The target is an acylphosphatase from Betaproteobacteria.

Target sequence: MNSVLEARRLVISGQVQGVSFRAAMVTEARRHGARGWVRNLTGGQVEAVIGGSGETVALMIAWARRGPPAALVTQVLVEEAQPEALTDYEHFIQIASL

Starting antibody Fv, numbered sequentially along each chain: VH: QVQLKQSDAELVKPGASVKISCKASGYSLTYSEAHWVKQKPEQGLDWIGYIDTEFGETKYNEKFKDKVTLTADKSSSTASMHLNSLTSEDSAVYFCKRQDPFFRYWGQGTTLTVSS VL: DILMTQSHKFMSTSVGDRVSITCKASQDINKELAWYQQKPGRSPKVLIYSASSRYTGVPDRFTGSGSGTDFTLTISNVQSEDLTDYFCQQTGSSPRTFGVGTKLELK

The two are predicted to dock like this:
């Protein structure tokens, strides 16, 4: 069976900006082969879209609930996302913040 | 805006090596995958492989693995493809394609002619 | 390797017509399929990604459809500038593989 590309959008709340969250998420995504992107939002949250196998996406969500050592994650909202924006692209990057 | 500039056309002898470069320019620093594609006249496109220009990870099409070496220099935003032991079968137009989650850019192509 | 088959090397049409170009994958690739346009002497230009999503700036007369193994690029109201080459590419597996292309010609 061909692998199924899954995608989820995360909105991560807490003390999550200014704590190297985005850089750490890029590193973790590379470790698991996740695709997608991460950015800061004006309201103080971190937003990400994560793509990959169901296992990869689950591992990244679990990591996001913990965050890097300096972060205090209070909530991770998880929504379905459309995987088409992530086809033909295999990397996870930090993009411009809002 | 991002522009891709590939090195000029090459005319080389069999047995030589060549390096084709693909430089991105623009004011925005962006991650990119640099893919390489071979196109011979009246034939389709062959995917050669890619390099992650941030971290240098590579993936090769097995049919090119012994022919091609991909490199990248992040500081100059340049990806390069080294072809070794050239034969007439290597004569083609070679394209680089740089991409991130949102954008796909193709270089103008580099024509390689291997002639005795 | 996943073989991508475009069964028609050439297709004839007229300006204003509707034409459909097909592409078949040798195994299930879900929606990991792109369509490219290439004019003579130029580099390829992406039209469709993820089987059905139009790339930024692509006219809405270009429509992609399909999933699994059977894919279609439909051009409605064909324009003279559309009379050129079209390639499909699977984007889900390494190595990436392309169809051999379909040339759209004036009838």
């Amino acid at each position: 069976m061909n692998s199924v590309l899954e995608a989820r959008r995360l909105v991560i709340s807490g003390q999550v900006q200014g704590v190297s969250f985005r850089a750490a998420m890029v590193t973790e995504a590379r470790r698991h082969g996740a695709r997608g992107w991460v950015r800061n939002l004006t309201g103080g949250q971190v937003e990400a879209v994560i793509g990959g196998s169901g296992e990869t996406v689950a591992l990244m969500i679990a990591w996001a609930r913990r965050g890097p050592p300096a972060a205090l994650v209070t909530q991770v909202l998880v929504e379905e996302a459309q995987p088409e924006a992530l086809t033909d692209y295999e990397h996870f990057i930090q993009i411009a913040s809002l | 805006q991002v522009q891709l500039k590939q090195s000029d056309a090459e005319l080389v002898k069999p047995g030589a090596s060549v390096k084709i470069s693909c430089k991105a320019s623009g004011y925005s620093l962006t991650y990119s995958e640099a893919h390489w594609v071979k196109q011979k006249p009246e034939q389709g496109l062959d995917w050669i492989g890619y390099i992650d220009t941030e971290f240098g990870e590579t993936k090769y099409n097995e049919k090119f693995k012994d022919k091609v070496t991909l490199t990248a220099d992040k500081s100059s935003s340049t990806a390069s493809m080294h072809l070794n032991s050239l034969t007439s079968e290597d004569s083609a137009v070679y394209f680089c394609k740089r991409q991130d989650p949102f954008f796909r850019y193709w270089g103008q192509g580099t024509t390689l002619t291997v002639s005795s | 390797d996943i073989l991508m088959t475009q069964s028609h090397k050439f297709m004839s049409t007229s300006v204003g017509d509707r034409v459909s170009i097909t592409c078949k994958a040798s195994q299930d690739i879900n929606k990991e399929l792109a369509w490219y346009q290439q004019k003579p002497g130029r580099s390829p230009k992406v039209l469709i990604y993820s089987a059905s999503s139009r790339y930024t700036g692509v006219p809405d007369r270009f429509t992609g459809s399909g999933s699994g193994t059977d894919f279609t690029l439909t051009i409605s109201n064909v324009q003279s500038e559309d009379l050129t080459d079209y390639f499909c590419q699977q984007t889900g597996s390494s190595p990436r593989t392309f169809g051999v292309g379909t040339k759209l010609e004036l009838k």

Every structure here, and every gain, loss or tie, is a computed estimate rather than a measurement.

## Mutant 1

Problem: The starting design is the first parent sequence. How does VH Arg104Trp, in CDR-H3, compare?

Solution: It ranks worse. A bulky aromatic replaces a positive charge, but neither version docks reliably, so contacts cannot explain the drop.

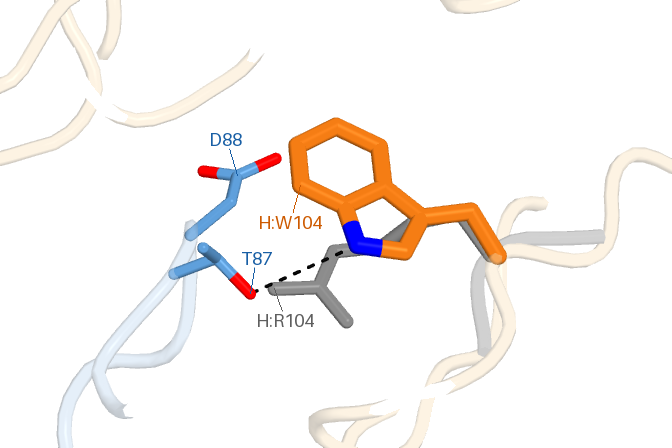
VH Arg104Trp near target Thr87 and Asp88, parent overlaid on the mutant's pose, with the old side chain gray, the new orange and target residues blue. Throughout, dashed lines are the polar contacts of just the one model drawn; the text goes by what most predictions agree on, which may be fewer bonds.

## Mutant 2

Problem: What does VH Phe102Thr do in the same loop?

Solution: It is predicted to diminish binding. Threonine offers less hydrophobic surface than phenylalanine, though with both placements uncertain, no lost contact can be named.

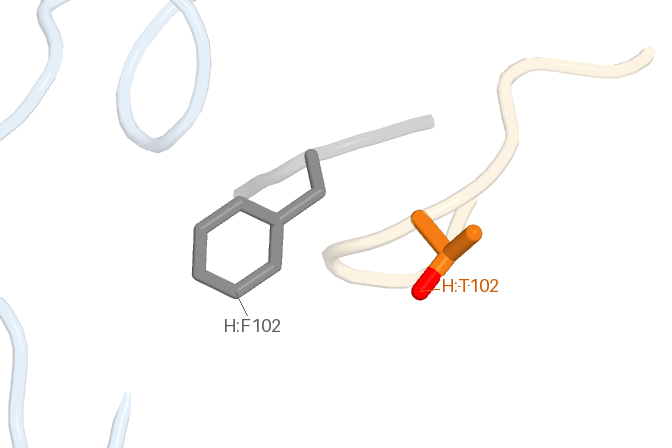
VH Phe102Thr, parent overlaid on the mutant's pose, with no target residue near enough to draw.

## Mutant 3

Problem: How does VH Tyr31Asp fare in CDR-H1?

Solution: It is inferior by the score. A ring gives way to a short acid, and the binding mode stays unresolved, leaving the cause unknown.

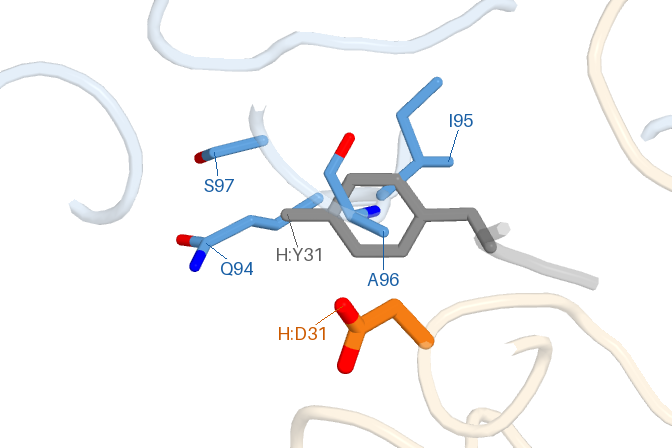
VH Tyr31Asp near target Gln94 to Ser97, parent overlaid on the mutant's pose.

## Mutant 4

Problem: What follows from VL Arg96Ile in CDR-L3?

Solution: The mutant ranks worse. Isoleucine removes a charge and hydrogen-bond donors, but neither model is reliable enough to show whether that matters.

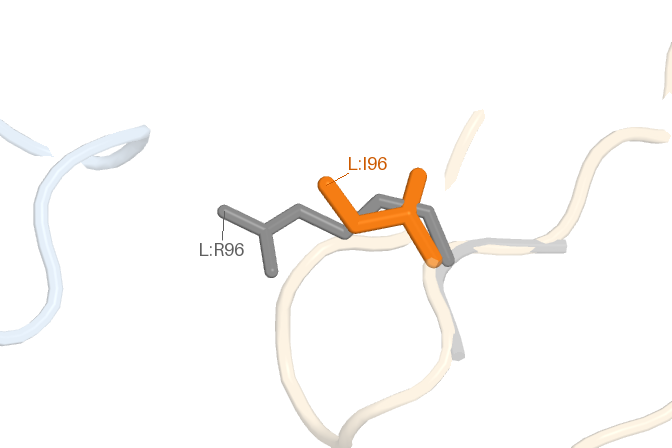
VL Arg96Ile, parent overlaid on the mutant's pose, with no target residue within drawing range.

## Mutant 5

Problem: How does VL Thr91His, also in CDR-L3, compare?

Solution: Predicted binding diminishes. Histidine is bulkier than threonine, but without a dependable pose there is no evidence of a clash. The parent sequence stays.

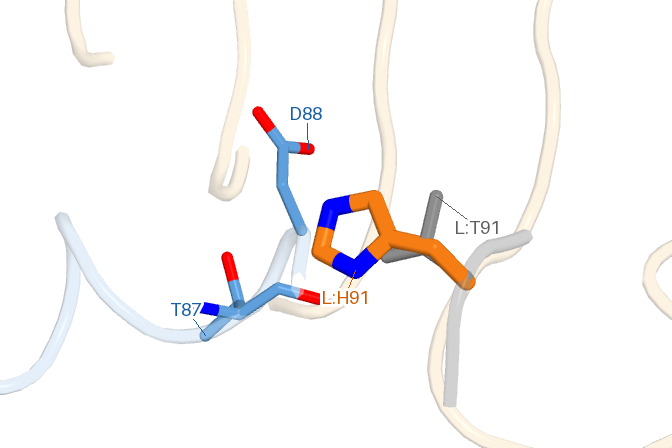
VL Thr91His near target Thr87 and Asp88, parent overlaid on the mutant's pose.

## Mutant 6

Problem: VH Phe55Tyr adds a hydroxyl in CDR-H2. What happens?

Solution: It ranks far better. A confident complex emerges, with VH Tyr55 resting against Val26 and Arg30 on a target helix. A ring with a polar tip plausibly suits this partly hydrophobic, partly charged patch, although the hydroxyl shows no hydrogen bond. This mutant becomes the parent sequence.

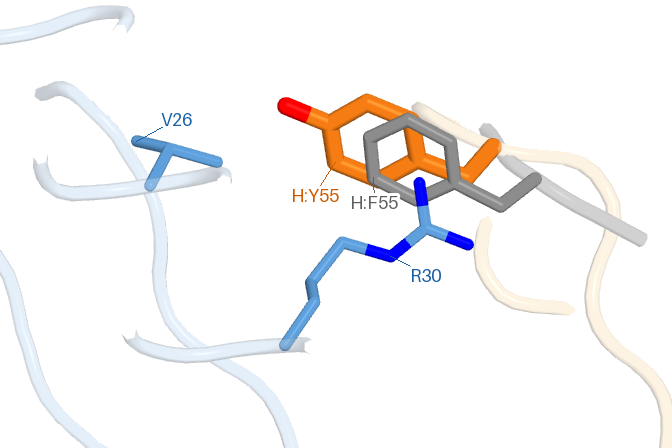
VH Phe55Tyr with target Val26 and Arg30.

## Mutant 7

Problem: VL Thr91Ser removes a methyl group. What is the effect?

Solution: It is far inferior by the score. Threonine lies against target Asp88, whereas serine hydrogen-bonds to the target Thr87 backbone, and the antibody shifts. VH Glu33 and VH Tyr50 gain hydrogen bonds to target His91, and VH Tyr31 meets target Ile95. However, VH Glu33 leaves target Tyr89, VH Tyr50 loses its bond to target Glu90, and VH Tyr55 leaves target Arg30. The methyl may help seat the whole interface.

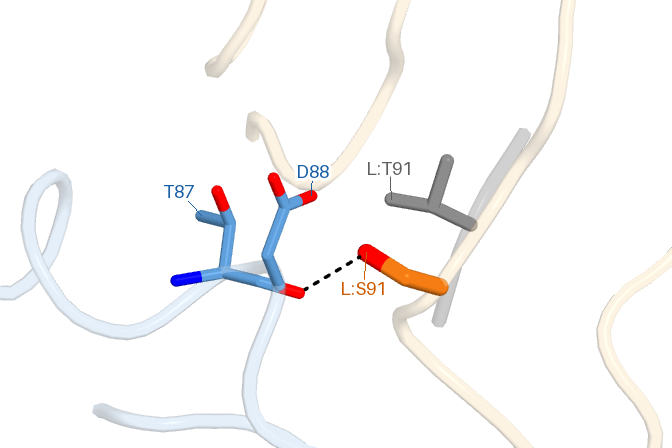
VL Thr91Ser with target Thr87 and Asp88.

## Mutant 8

Problem: What does the charge reversal VL Arg96Glu do?

Solution: It is predicted to diminish binding sharply. Arginine forms a salt bridge with target Glu90, while the mutant has no reliable pose. Glutamate would put like charges together, so repulsion is a likely cause.

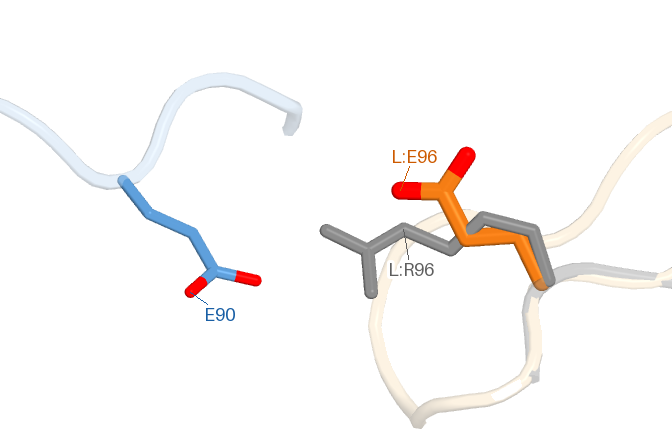
VL Arg96Glu with target Glu90, mutant overlaid on the parent's pose.

## Mutant 9

Problem: How does VH Tyr55Ser compare with the parent sequence?

Solution: It ranks far worse. Tyrosine covers target Val26 and Arg30, and with serine the docking becomes uncertain again. A hydroxyl without the ring's reach and surface appears insufficient.

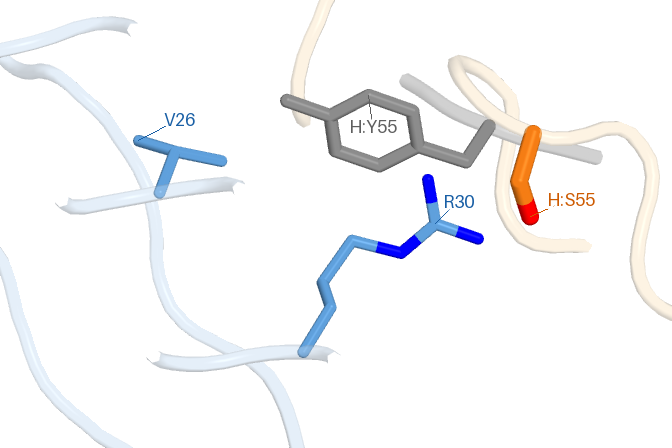
VH Tyr55Ser with target Val26 and Arg30, mutant overlaid on the parent's pose.

## Mutant 10

Problem: What comes of VL Glu32Tyr in CDR-L1?

Solution: It is predicted to boost binding greatly. Glutamate only grazes target Thr87. Tyrosine packs against target Thr87 and Asn2 and hydrogen-bonds to the target Ser3 backbone, apparently bridging two separate stretches of chain. Removing an acid beside an acidic region may also help.

Elsewhere, VH Lys97 gains a salt bridge with target Asp88, while VH Glu33 and VL Thr91 hydrogen-bond to the backbone of target His91 and Thr87, respectively. The change joins the parent sequence.

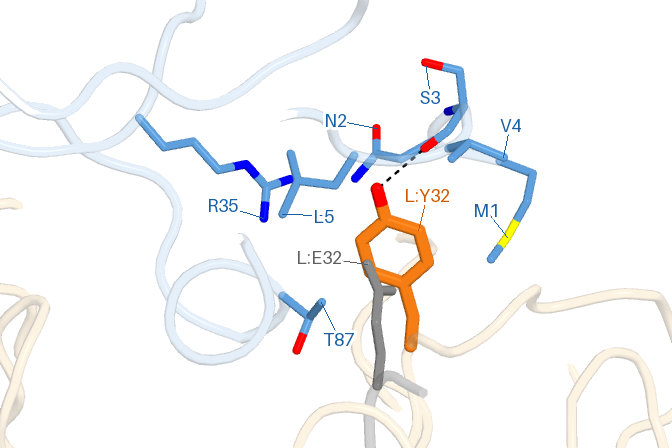
VL Glu32Tyr with target Met1 to Leu5, Arg35 and Thr87.

## Mutant 11

Problem: VL Ser50Gly removes a CDR-L2 side chain. How does it fare?

Solution: It is superior by the score. Serine contacts target Glu84 and Thr87, whereas glycine hydrogen-bonds to target Thr87 through its own backbone. Having no side chain probably lets the loop approach this helical stretch more closely. The change is carried forward.

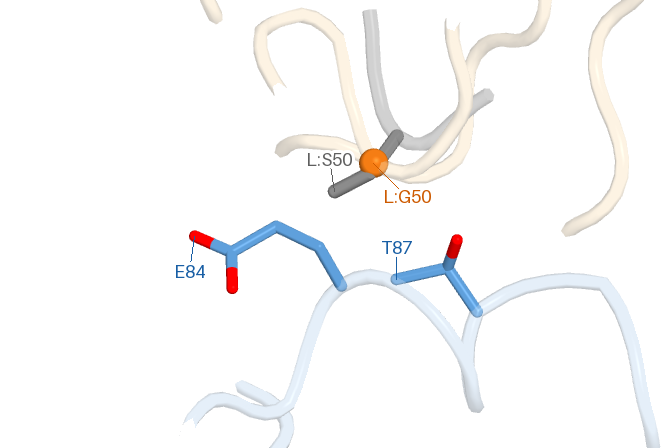
VL Ser50Gly with target Glu84 and Thr87.

## Mutant 12

Problem: What does VH Asp52Tyr do in CDR-H2?

Solution: It ranks about the same. Tyrosine keeps aspartate's contact with target His91 and adds target Ile93. VH Pro101 reaches target Leu86, and VH Glu57 trades its hydrogen bond to target His91 for a salt bridge with target Arg30. Gains and losses may cancel, and the parent sequence stands.

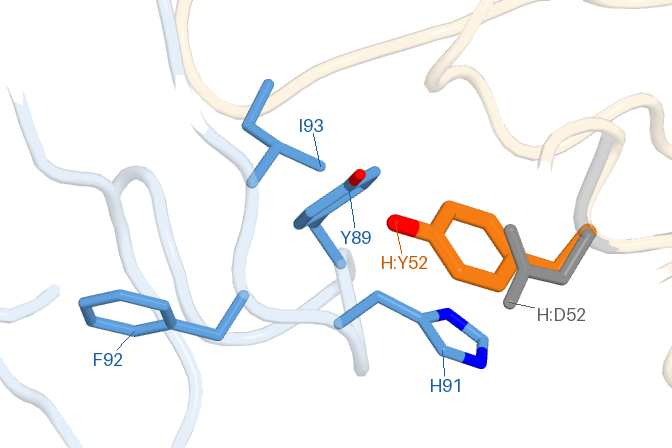
VH Asp52Tyr with target Tyr89, His91, Phe92 and Ile93.

## Mutant 13

Problem: How does the framework change VL Tyr49His compare?

Solution: Predicted binding is essentially unchanged, and tyrosine stays. The smaller ring keeps contact with target Ala85 but loses target Glu84, suggesting that the latter contact contributes little.

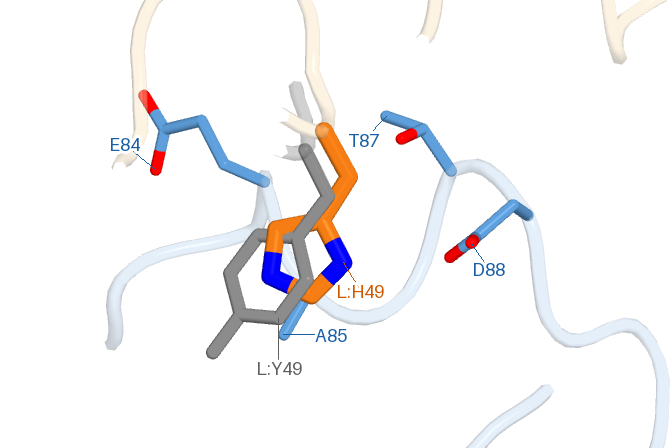
VL Tyr49His with target Glu84, Ala85, Thr87 and Asp88.

## Mutant 14

Problem: VH Asp52Asn replaces an acid with an amide. What results?

Solution: The two are level by the score, and aspartate stays. Both residues lie against target His91, though VH Glu33 loses its packing against target Glu90. As with tyrosine here, the negative charge seems dispensable.

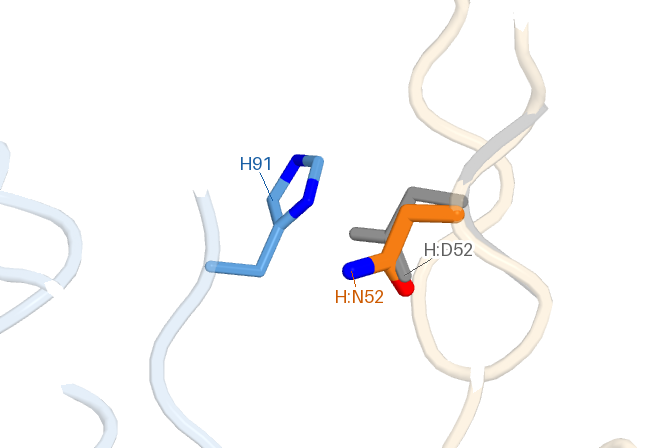
VH Asp52Asn with target His91.

## Mutant 15

Problem: What happens when VL Tyr49Phe removes a hydroxyl?

Solution: The ranking hardly moves, so the change is not kept. Phenylalanine preserves the contacts with target Glu84 and Ala85, suggesting that the ring does the work here.

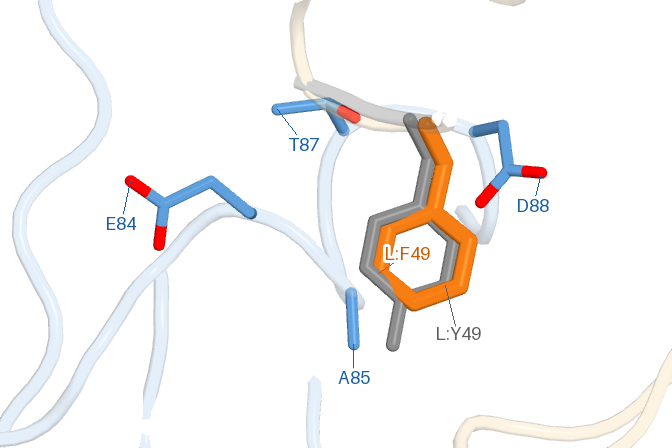
VL Tyr49Phe with target Glu84, Ala85, Thr87 and Asp88.

## Mutant 16

Problem: VH Glu54Asp shortens a CDR-H2 acid. What is the outcome?

Solution: The predicted effect on binding is neutral, and glutamate stays. Glutamate has no stable target partner, and aspartate merely brushes target Val26, as befits a peripheral position. VH Pro101 gains target Leu86, while VH Lys97 loses its salt bridge with target Asp88.

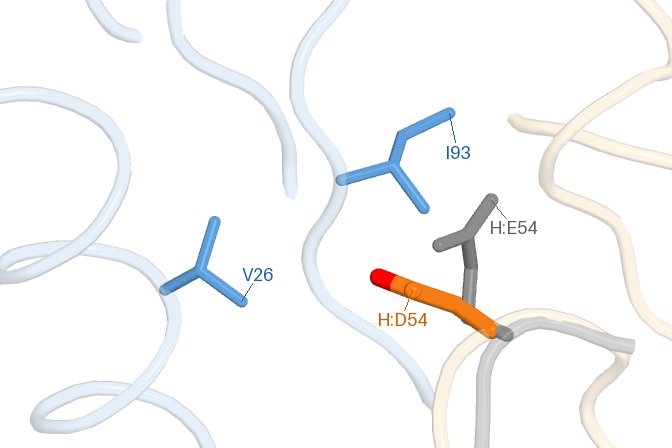
VH Glu54Asp with target Val26 and Ile93.

## Mutant 17

Problem: How does VH Arg104His fare in CDR-H3?

Solution: It is far inferior by the score and is discarded. Arginine forms a salt bridge with target Asp88 and a hydrogen bond to the target Ala85 backbone. With histidine, the antibody has no convincing placement. Shorter and mostly uncharged, histidine probably cannot replace those bonds, a limitation tryptophan may share.

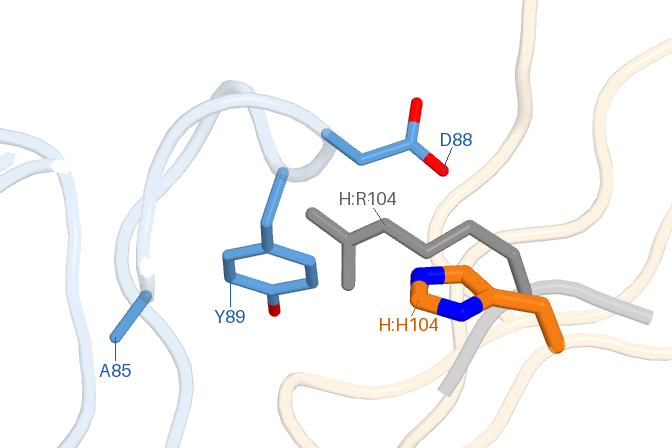
VH Arg104His with target Ala85, Asp88 and Tyr89.

## Mutant 18

Problem: What is the effect of VH Tyr55His?

Solution: It ranks roughly level, and tyrosine stays. Histidine keeps target Arg30 but loses target Val26, while VH Pro101 gains target Leu86. Given the earlier results with phenylalanine and serine, this position seems to favor a ring bearing a polar group.

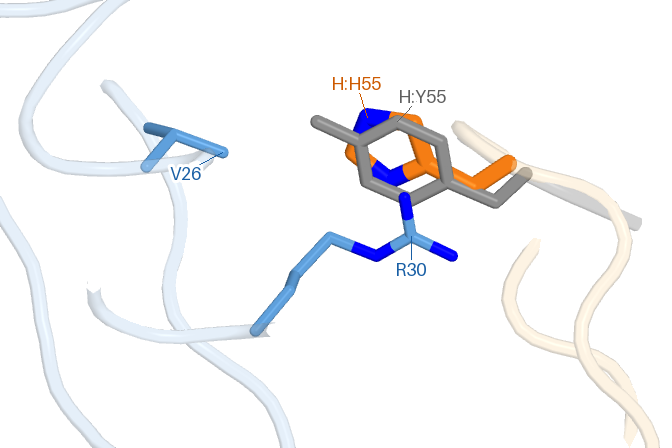
VH Tyr55His with target Val26 and Arg30.

## What the predictions favor

The best design is mutant 11, combining VH Phe55Tyr, VL Glu32Tyr and VL Ser50Gly. It ranks far better than the start and has a confidently modelled interface.

Final sequence: VH: QVQLKQSDAELVKPGASVKISCKASGYSLTYSEAHWVKQKPEQGLDWIGYIDTEYGETKYNEKFKDKVTLTADKSSSTASMHLNSLTSEDSAVYFCKRQDPFFRYWGQGTTLTVSS VL: DILMTQSHKFMSTSVGDRVSITCKASQDINKYLAWYQQKPGRSPKVLIYGASSRYTGVPDRFTGSGSGTDFTLTISNVQSEDLTDYFCQQTGSSPRTFGVGTKLELK

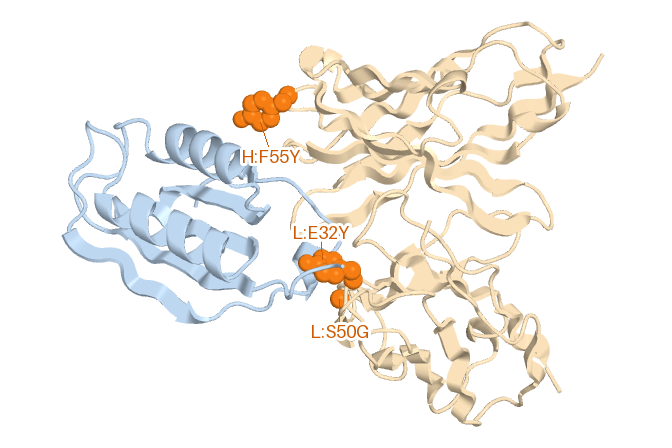
The final complex, with the target pale blue, the binder pale orange and side chains that differ from the start as orange spheres.

The predictions favor positive charges facing the target's acidic loop. VH Arg104 and VH Lys97 pair with target Asp88, while VL Arg96 and VH Lys59 pair with target Glu90. Both arginines resist the replacements tried, whereas the VH Lys97 bridge can lapse without an evident net cost.

Around this center, the models favor a polar ring at VH 55 against target Arg30, tyrosine at VL 32 between the target's N terminus and Thr87, glycine at VL 50 and threonine at VL 91. VH Glu33 and VH Tyr50 add hydrogen bonds around target Glu90 and His91, though neither is varied. VH Pro101 and VH Phe102 supply hydrophobic contact with target Trp37 and, respectively, Ile93 and Ile95.

VH 52, VH 54 and VL 49 tolerate the changes tried without gain. The predictions argue against removing either arginine, placing acids at VL 32 or VL 96, using phenylalanine or serine at VH 55, or shrinking or enlarging VL Thr91.